# Substitutions in a minibinder against a minor tail protein

The target is a minor tail protein from a marine sediment metagenome.

Target sequence: MAKGDLTVFEEFALDIGSKLHQLDTDTHKLALIQTAAETGAVVATNASPTWGDFSAAEVASGNGYATGGETVASTALTEAAGVAKFDGADVTWSQNASGFTNARSAILYSSTATSSNAICYVDLGSSNVSLQDGDITVAWNASGILTITVS

Starting binder sequence: QIFITTYQSYVFPMKDGKLKPFDGDEEDAVIAYRSLKKKGTKTSPELLKALKEYIEENYKDYELDD

Structure prediction before any mutation:
Amino acid sequence: MAKGDLTVFEEFALDIGSKLHQLDTDTHKLALIQTAAETGAVVATNASPTWGDFSAAEVASGNGYATGGETVASTALTEAAGVAKFDGADVTWSQNASGFTNARSAILYSSTATSSNAICYVDLGSSNVSLQDGDITVAWNASGILTITVS
Amino acid sequence: QIFITTYQSYVFPMKDGKLKPFDGDEEDAVIAYRSLKKKGTKTSPELLKALKEYIEENYKDYELDD
Repeated sequence: MAKGDLTVFEEFALDIGSKLHQLDTDTHKLALIQTAAETGAVVATNASPTWGDFSAAEVASGNGYATGGETVASTALTEAAGVAKFDGADVTWSQNASGFTNARSAILYSSTATSSNAICYVDLGSSNVSLQDGDITVAWNASGILTITVS
Repeated sequence: QIFITTYQSYVFPMKDGKLKPFDGDEEDAVIAYRSLKKKGTKTSPELLKALKEYIEENYKDYELDD
């Protein structure tokens, strides 16, 4: 796994077919956790990934980080030529001298879903990421966070 | 056939408007810049500027076009 790698939970495929996500209108949040990608619950094969699976490992609240993470602004689902693109604005946490010091993964989830179903996780790298050391931005690819393609 | 495709995200620690050392080689930094440039208004102009400056300072053999 490399820094910036984004992995969609396998259960997401069931969740979209079960009306658990409305990608175009849900409120989506990106939250930061202490658990490394490919460790514990932070694996593609997590059988029932919800924010509650990860919240015990959330980085310390306050001092520039709000519990539950930041809302991903301007999320949208658009389609062209059989490809549905889910995208949104980048997410930034501003440097804070008393902020968390130990983020390893980010969890994207639907905060308006009844169970706060998770979509994917982002590997923040092999070392702890500290808000004390500077601003932290997670930036999405120009092709989107994910696409769903019919071919 | 239906499939879900994921795309590389980018994680940028920044201090005082400058990127901290990038966690990849020069091609990785250039690929990131080009991807984010295509996003237009959904990417922070400050991030694009910082990334461009990082590439120019650290990988002087690259020229970045719009």

All structures and effects on binding described here are computed predictions, not laboratory measurements.

## Variant 1: V11I

Val11 lies in the second strand of the starting binder, which has no reliable placement on the target. What follows from changing it to the larger isoleucine?

Prediction: Binding is predicted to stay about the same. The binder's position remains uncertain, so there are no contacts to interpret, and the starting design remains the running best.

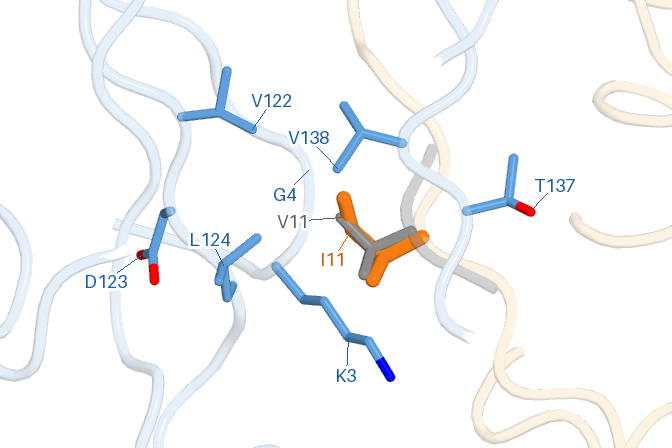
V11I, with the old side chain in gray, the new one in orange and target residues, including Lys3, Leu124 and Val138, in blue. These views use one predicted model apiece and draw its polar contacts as dashes; only those that persist from model to model count as bonds in the text.

## Variant 2: Q1R

Gln1 opens the binder's first strand and has no dependable target contacts. Does a positively charged arginine make a difference here?

Prediction: The substitution has no appreciable effect on predicted binding. The binder still lacks a defined placement, and Gln1 stays.

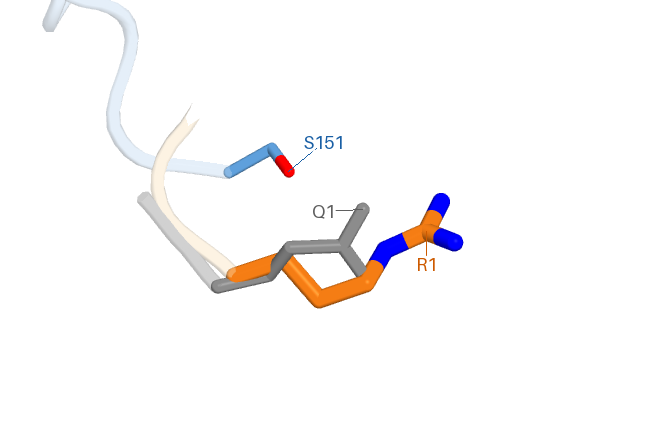
Q1R, shown with the target's Ser151.

## Variant 3: K15S

Lys15 sits in a binder loop, with no target partner that can be assigned. What happens when a small, neutral serine replaces it?

Prediction: The complex is predicted to be about as stable as before. Its arrangement is still unresolved, and the starting design is kept.

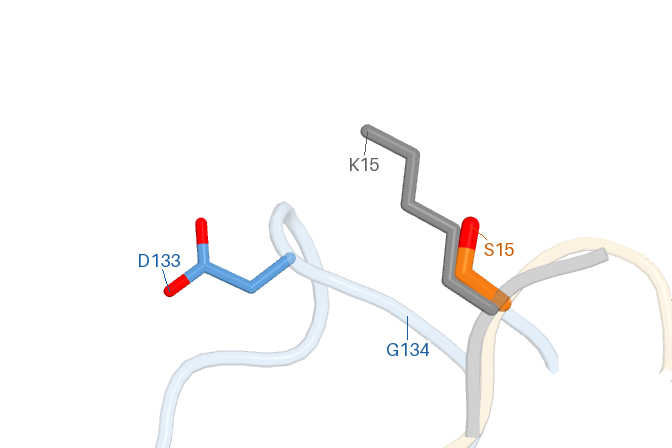
K15S, shown with the target's Asp133 and Gly134.

## Variant 4: T6N

Thr6, in the binder's first strand, likewise has no reliable contacts. How does asparagine fare in its place?

Prediction: T6N is predicted to improve binding and becomes the running best. The binder now has a defined position, with Asn6 hydrogen bonding to the backbone of the target's Leu6 and resting against its Val8. The asparagine amide may help register the binder along this target strand.

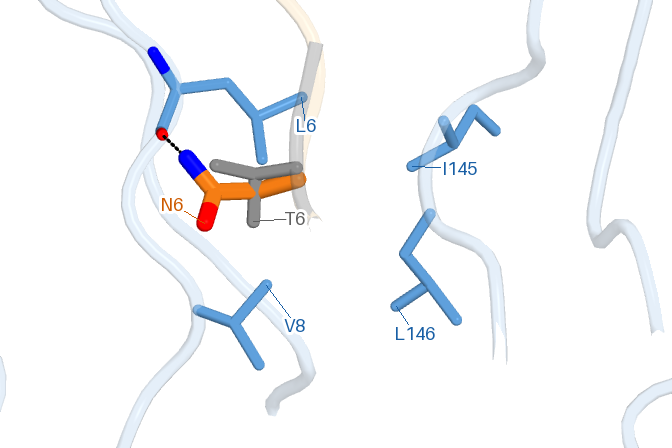
T6N, with the target's Leu6, Val8, Ile145 and Leu146.

## Variant 5: D23E

Asp23, in a binder loop, only grazes the target's Lys3. What is the effect of glutamate, which carries the same charge on a longer side chain?

Prediction: Glutamate is predicted to stabilize the complex and is carried forward. Glu23 lies against the target's Lys3 and hydrogen bonds to its Ser126, backbone included, probably thanks to the added reach. Elsewhere, binder Lys42 meets target Asp87 and binder Leu47 meets target Thr137, while the binder's Asn6 and Val11 lose touch with target Val8 and Lys3, respectively.

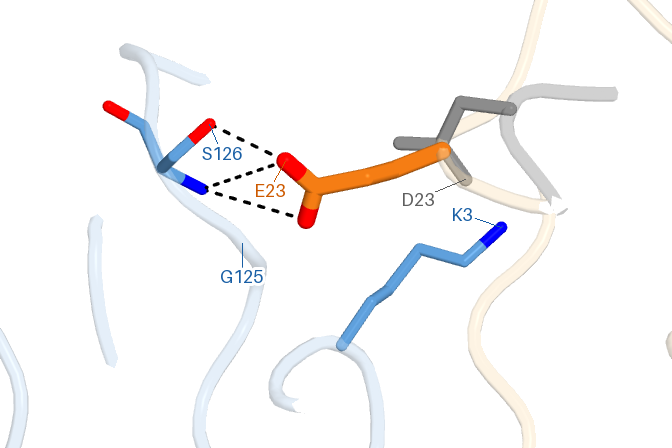
D23E, with the target's Lys3, Gly125 and Ser126.

## Variant 6: N6R, F12L and E23D

The binder's Asn6 bonds to the backbone of target Leu6, its second-strand Phe12 pairs backbone to backbone with target Thr137, and its Glu23 engages target Lys3 and Ser126. What if they become arginine, leucine and aspartate, respectively?

Prediction: Together these substitutions are predicted to improve binding, and all three enter the running best. Arg6 keeps the hydrogen bond and also packs against target Leu6, Leu12 preserves the backbone pairing, and Asp23 has no lasting contact. Binder Val11 regains target Lys3, while binder Lys39 stops packing against target Trp140 and binder Lys42 leaves target Ser74 and Asp87. Arginine's added packing may offset the losses, but this variant cannot apportion the credit.

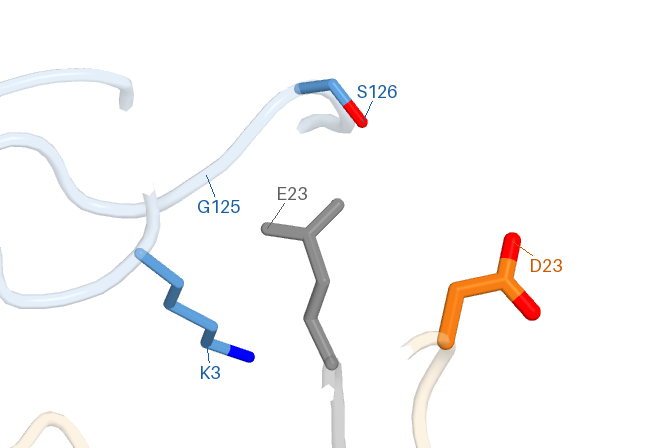
E23D, with the target's Lys3, Gly125 and Ser126.

## Variant 7: R6N, M14K and D23E

In the binder, Arg6 bonds to and packs against target Leu6, second-strand Met14 pairs with the backbone of target Asp135, and Asp23 has no steady partner. How do R6N, M14K and D23E act together?

Prediction: This combination is predicted to impair binding, so the running best stands. Asn6 keeps only the hydrogen bond, Lys14 adds a salt bridge to target Asp135, and Glu23 reaches target Lys3 and Ser126. Binder Lys42 and Thr43 gain bonds to target Asp90, and binder Lys39 replaces binder Ser9 in packing against target Trp140. Lost packing may outweigh the new polar contacts, though no substitution is isolated.

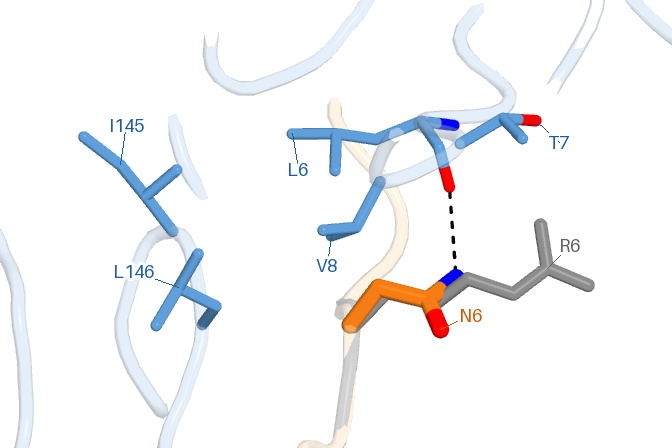
R6N, with the target's Leu6, Thr7, Val8, Ile145 and Leu146.

## Variant 8: V11I and M14K

Binder Val11 rests against the target's Lys3 and Leu124, and binder Met14 pairs with target Asp135. What comes of isoleucine at 11 and lysine at 14?

Prediction: The pair is predicted to destabilize the complex and is not kept. Ile11 additionally touches target Gly4 and Val138, while Lys14 keeps the backbone pairing without a salt bridge. The binder gains contacts with target Gly134 and Asp90, but its Ser9 leaves target Trp140. Crowding at 11 or the loss of methionine could be responsible; the contacts do not settle which.

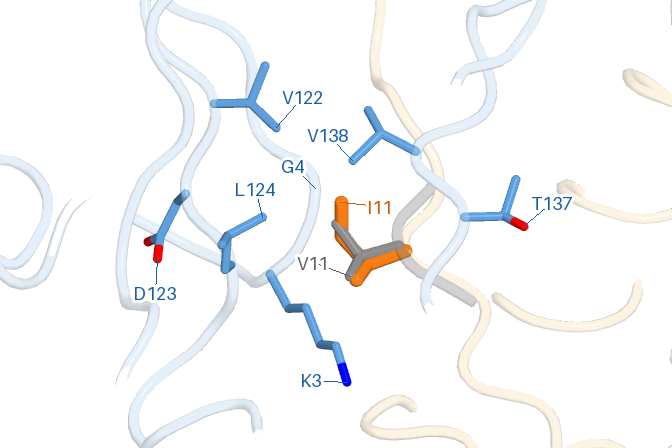
V11I, with target residues including Lys3, Gly4, Leu124 and Val138.

## Variant 9: V11S

What if the binder's Val11, still lying against target Lys3 and Leu124, is instead changed to a small, polar serine?

Prediction: Serine is predicted to impair binding severely, and Val11 is retained. Ser11 touches the same target residues, so a change of partners does not explain the drop. A hydroxyl is probably a poor match for the nonpolar surface formed by the leucine and the lysine's carbon chain.

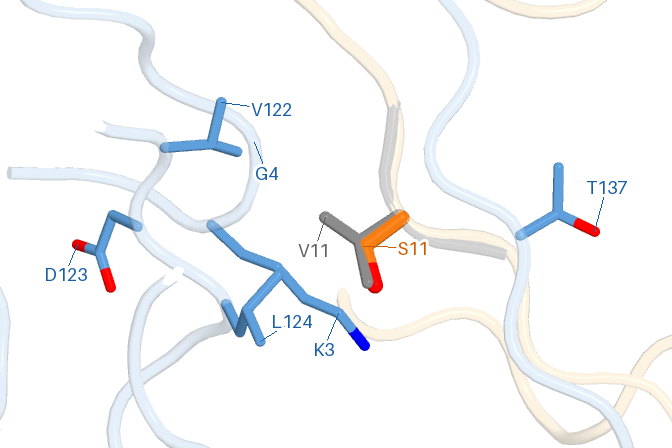
V11S, with target residues including Lys3, Val122 and Leu124.

## Variant 10: Y7F and D23E

Tyr7, in the binder's first strand, lies across the target's Asn141, Ser143, Gly144, Leu146 and Thr147. It also hydrogen bonds to that threonine and pairs with the backbone of target Ile145, whereas binder Asp23 has no steady contact. What happens when Y7F removes the ring's hydroxyl and D23E lengthens the acid?

Prediction: The two substitutions are predicted to destabilize the complex, and neither is adopted. Phe7 keeps most of the packing but loses target Gly144 and the hydrogen bonds. Glu23 touches target Lys3, and binder Ser9 leaves target Trp140. Since D23E alone is favorable in variant 5, the missing hydroxyl is the likelier cause, although it is not tested separately.

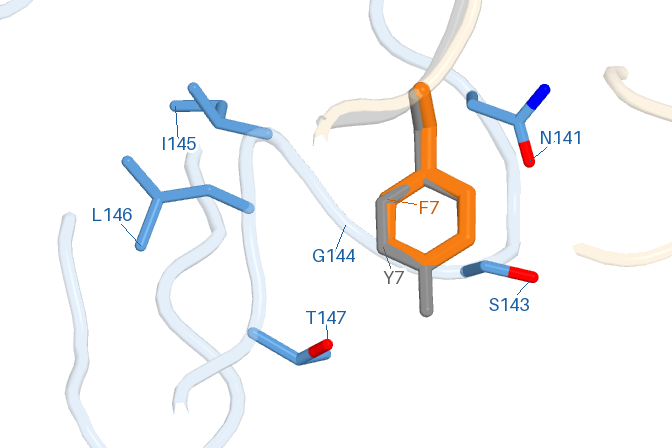
Y7F, with target residues including Asn141, Gly144, Ile145 and Thr147.

## Variant 11: R6N

Binder Arg6 lies against target Leu6 and bonds to its backbone. What does a return to asparagine do on its own?

Prediction: R6N alone is predicted to impair binding, so arginine stays. Asn6 holds the hydrogen bond but loses the packing, while binder Lys39 and Thr43 gain contacts with target Trp140 and Asp90, respectively. This suggests that arginine's long carbon chain is useful against the leucine, and that it contributes to the gain in variant 6.

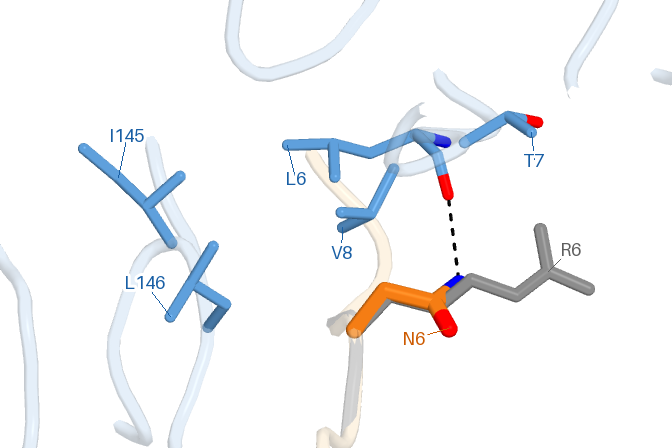
R6N, with target residues including Leu6, Val8 and Leu146.

## Variant 12: Y10R

Tyr10, in the binder's second strand, pairs with the backbone of target Ala139 and hydrogen bonds to target Asn141. How does arginine, another large hydrogen bond donor, compare?

Prediction: Y10R is predicted to destabilize the complex greatly and is discarded. The binder no longer has a reliable placement, so no new contacts can be described. A flexible, charged side chain apparently cannot stand in for the aromatic one.

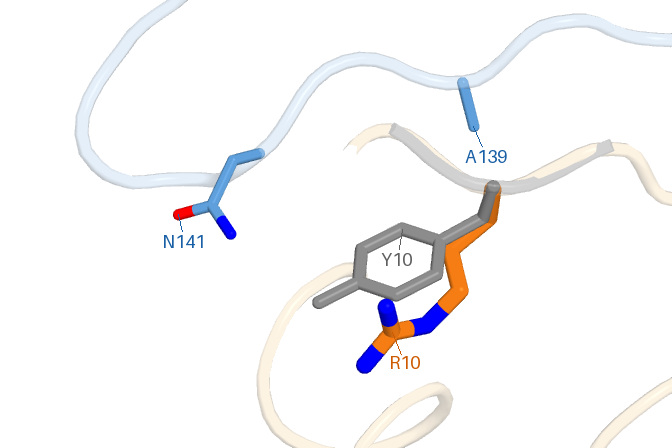
Y10R, with the target's Ala139 and Asn141.

## Variant 13: Y10A

What if binder Tyr10, with its bonds to target Ala139 and Asn141, is trimmed to an uncharged alanine?

Prediction: Alanine is also predicted to impair binding sharply, leaving the running best unchanged. Ala10 keeps the backbone pairing but loses the bond to target Asn141. Binder Gln8 releases the backbone of target Gly4, and binder Lys20 gains a salt bridge to target Asp133. Both replacements suggest that the site depends on tyrosine's ring, its hydroxyl or both.

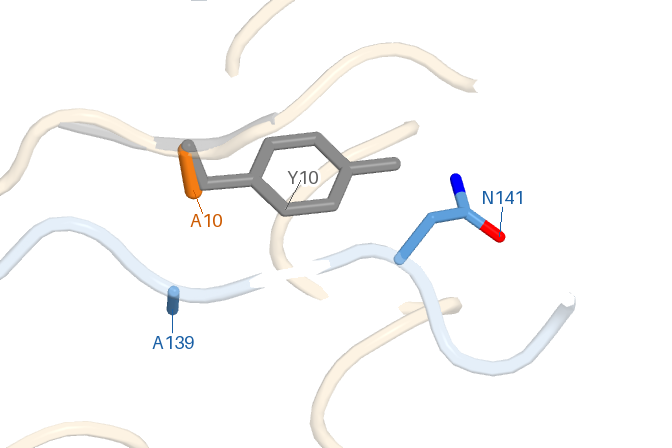
Y10A, with the target's Ala139 and Asn141.

## Variant 14: K39S

Lys39, in the binder's first helix, forms a salt bridge with target Asp90, bonds to the backbone of target Trp140 and rests on target Ala142. What does serine do here?

Prediction: K39S is predicted to destabilize the complex, so lysine is kept. Ser39 only brushes the target's Trp140, Asn141 and Ala142. Binder Lys38 loses its packing on target Ala142, while binder Lys42 settles against target Trp140. Serine presumably lacks the reach and charge needed to link the aspartate with the neighboring loop.

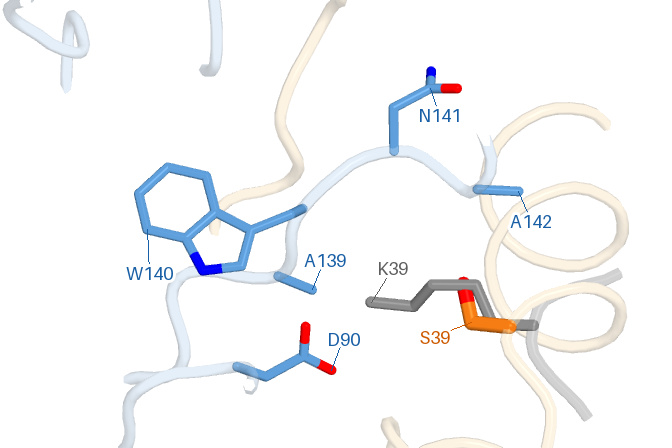
K39S, with target residues including Asp90, Trp140 and Ala142.

## Variant 15: K38A

Lys38, in the same binder helix, leans on target Ala142. How does shortening it to alanine affect the complex?

Prediction: Predicted binding is essentially unchanged, and the running best keeps Lys38. Ala38 hardly reaches target Ala142, which suggests that this packing contributes little.

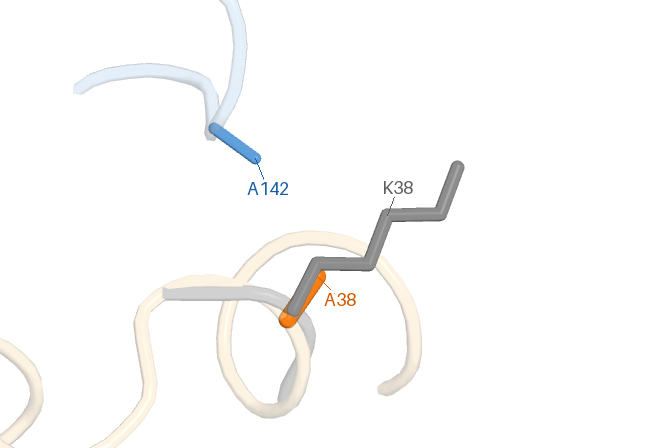
K38A, with the target's Ala142.

## Variant 16: F3H and P13I

Phe3, in the binder's first strand, packs against target Thr149 and pairs with its backbone. Pro13, in the binder's second strand, makes only glancing contact with target Lys3 and Asp135. What results from histidine at 3 and isoleucine at 13?

Prediction: The pair is predicted to improve binding and joins the running best. His3 keeps the backbone pairing without the packing, Ile13 lies against target Asp133 and Gly134, and binder Lys20 loses a bond to the backbone of target Asp133. Isoleucine suits a strand better than proline does, which may explain the gain, but neither substitution is tested alone.

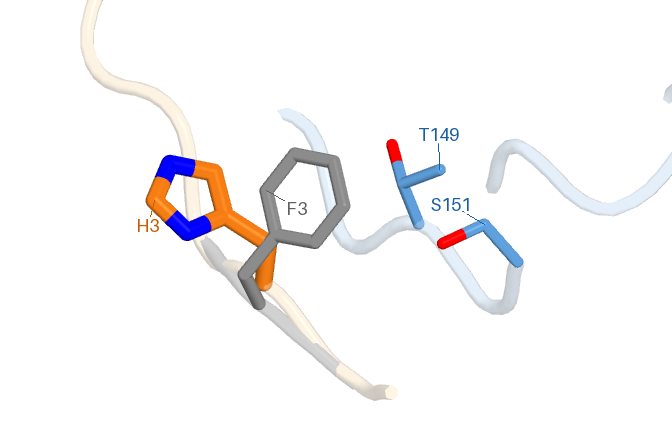
F3H, with the target's Thr149 and Ser151.

## The final design: F3H, T6R, F12L and P13I

Variant 16 is the best design overall, and its accumulated substitutions are predicted to improve binding greatly over the start, with a confidently modelled interface.

Final binder sequence: QIHITRYQSYVLIMKDGKLKPFDGDEEDAVIAYRSLKKKGTKTSPELLKALKEYIEENYKDYELDD

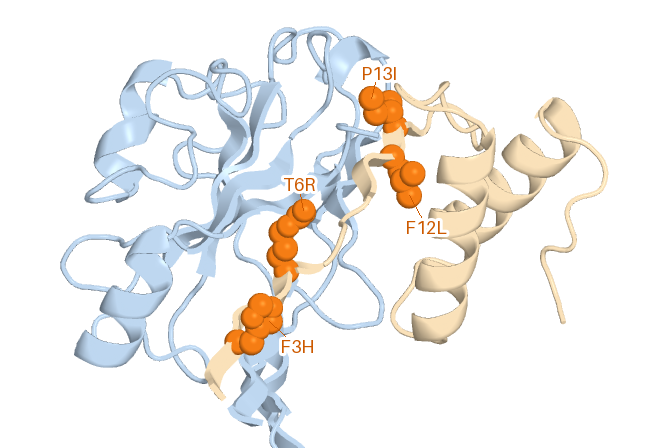
The final complex, with the target in pale blue, the binder in pale orange and side chains that differ from the start as orange spheres.

## What this target wants from a binder

The predictions favor a binder that pairs its strands with the target's. Binder positions 1, 3, 5 and 7 make backbone bonds to target Ser151, Thr149, Thr147 and Ile145, while positions 10, 12 and 14 do so with target Ala139, Thr137 and Asp135.

On that framework, the strongest preferences in the binder are tyrosine at 10 and a compact, nonpolar valine at 11. The predictions also favor a long arginine at 6, against target Leu6, and lysine at 39, reaching target Asp90. Binder Tyr7, Ile13 and Met14 are reasonable choices, though supported only by combined substitutions, while position 38 tolerates alanine.

The predictions argue against arginine or alanine at binder position 10, serine at 11 or 39, and shortening Arg6 to asparagine. They also caution against judging a design by its added contacts, since several variants gain partners while their predicted binding weakens.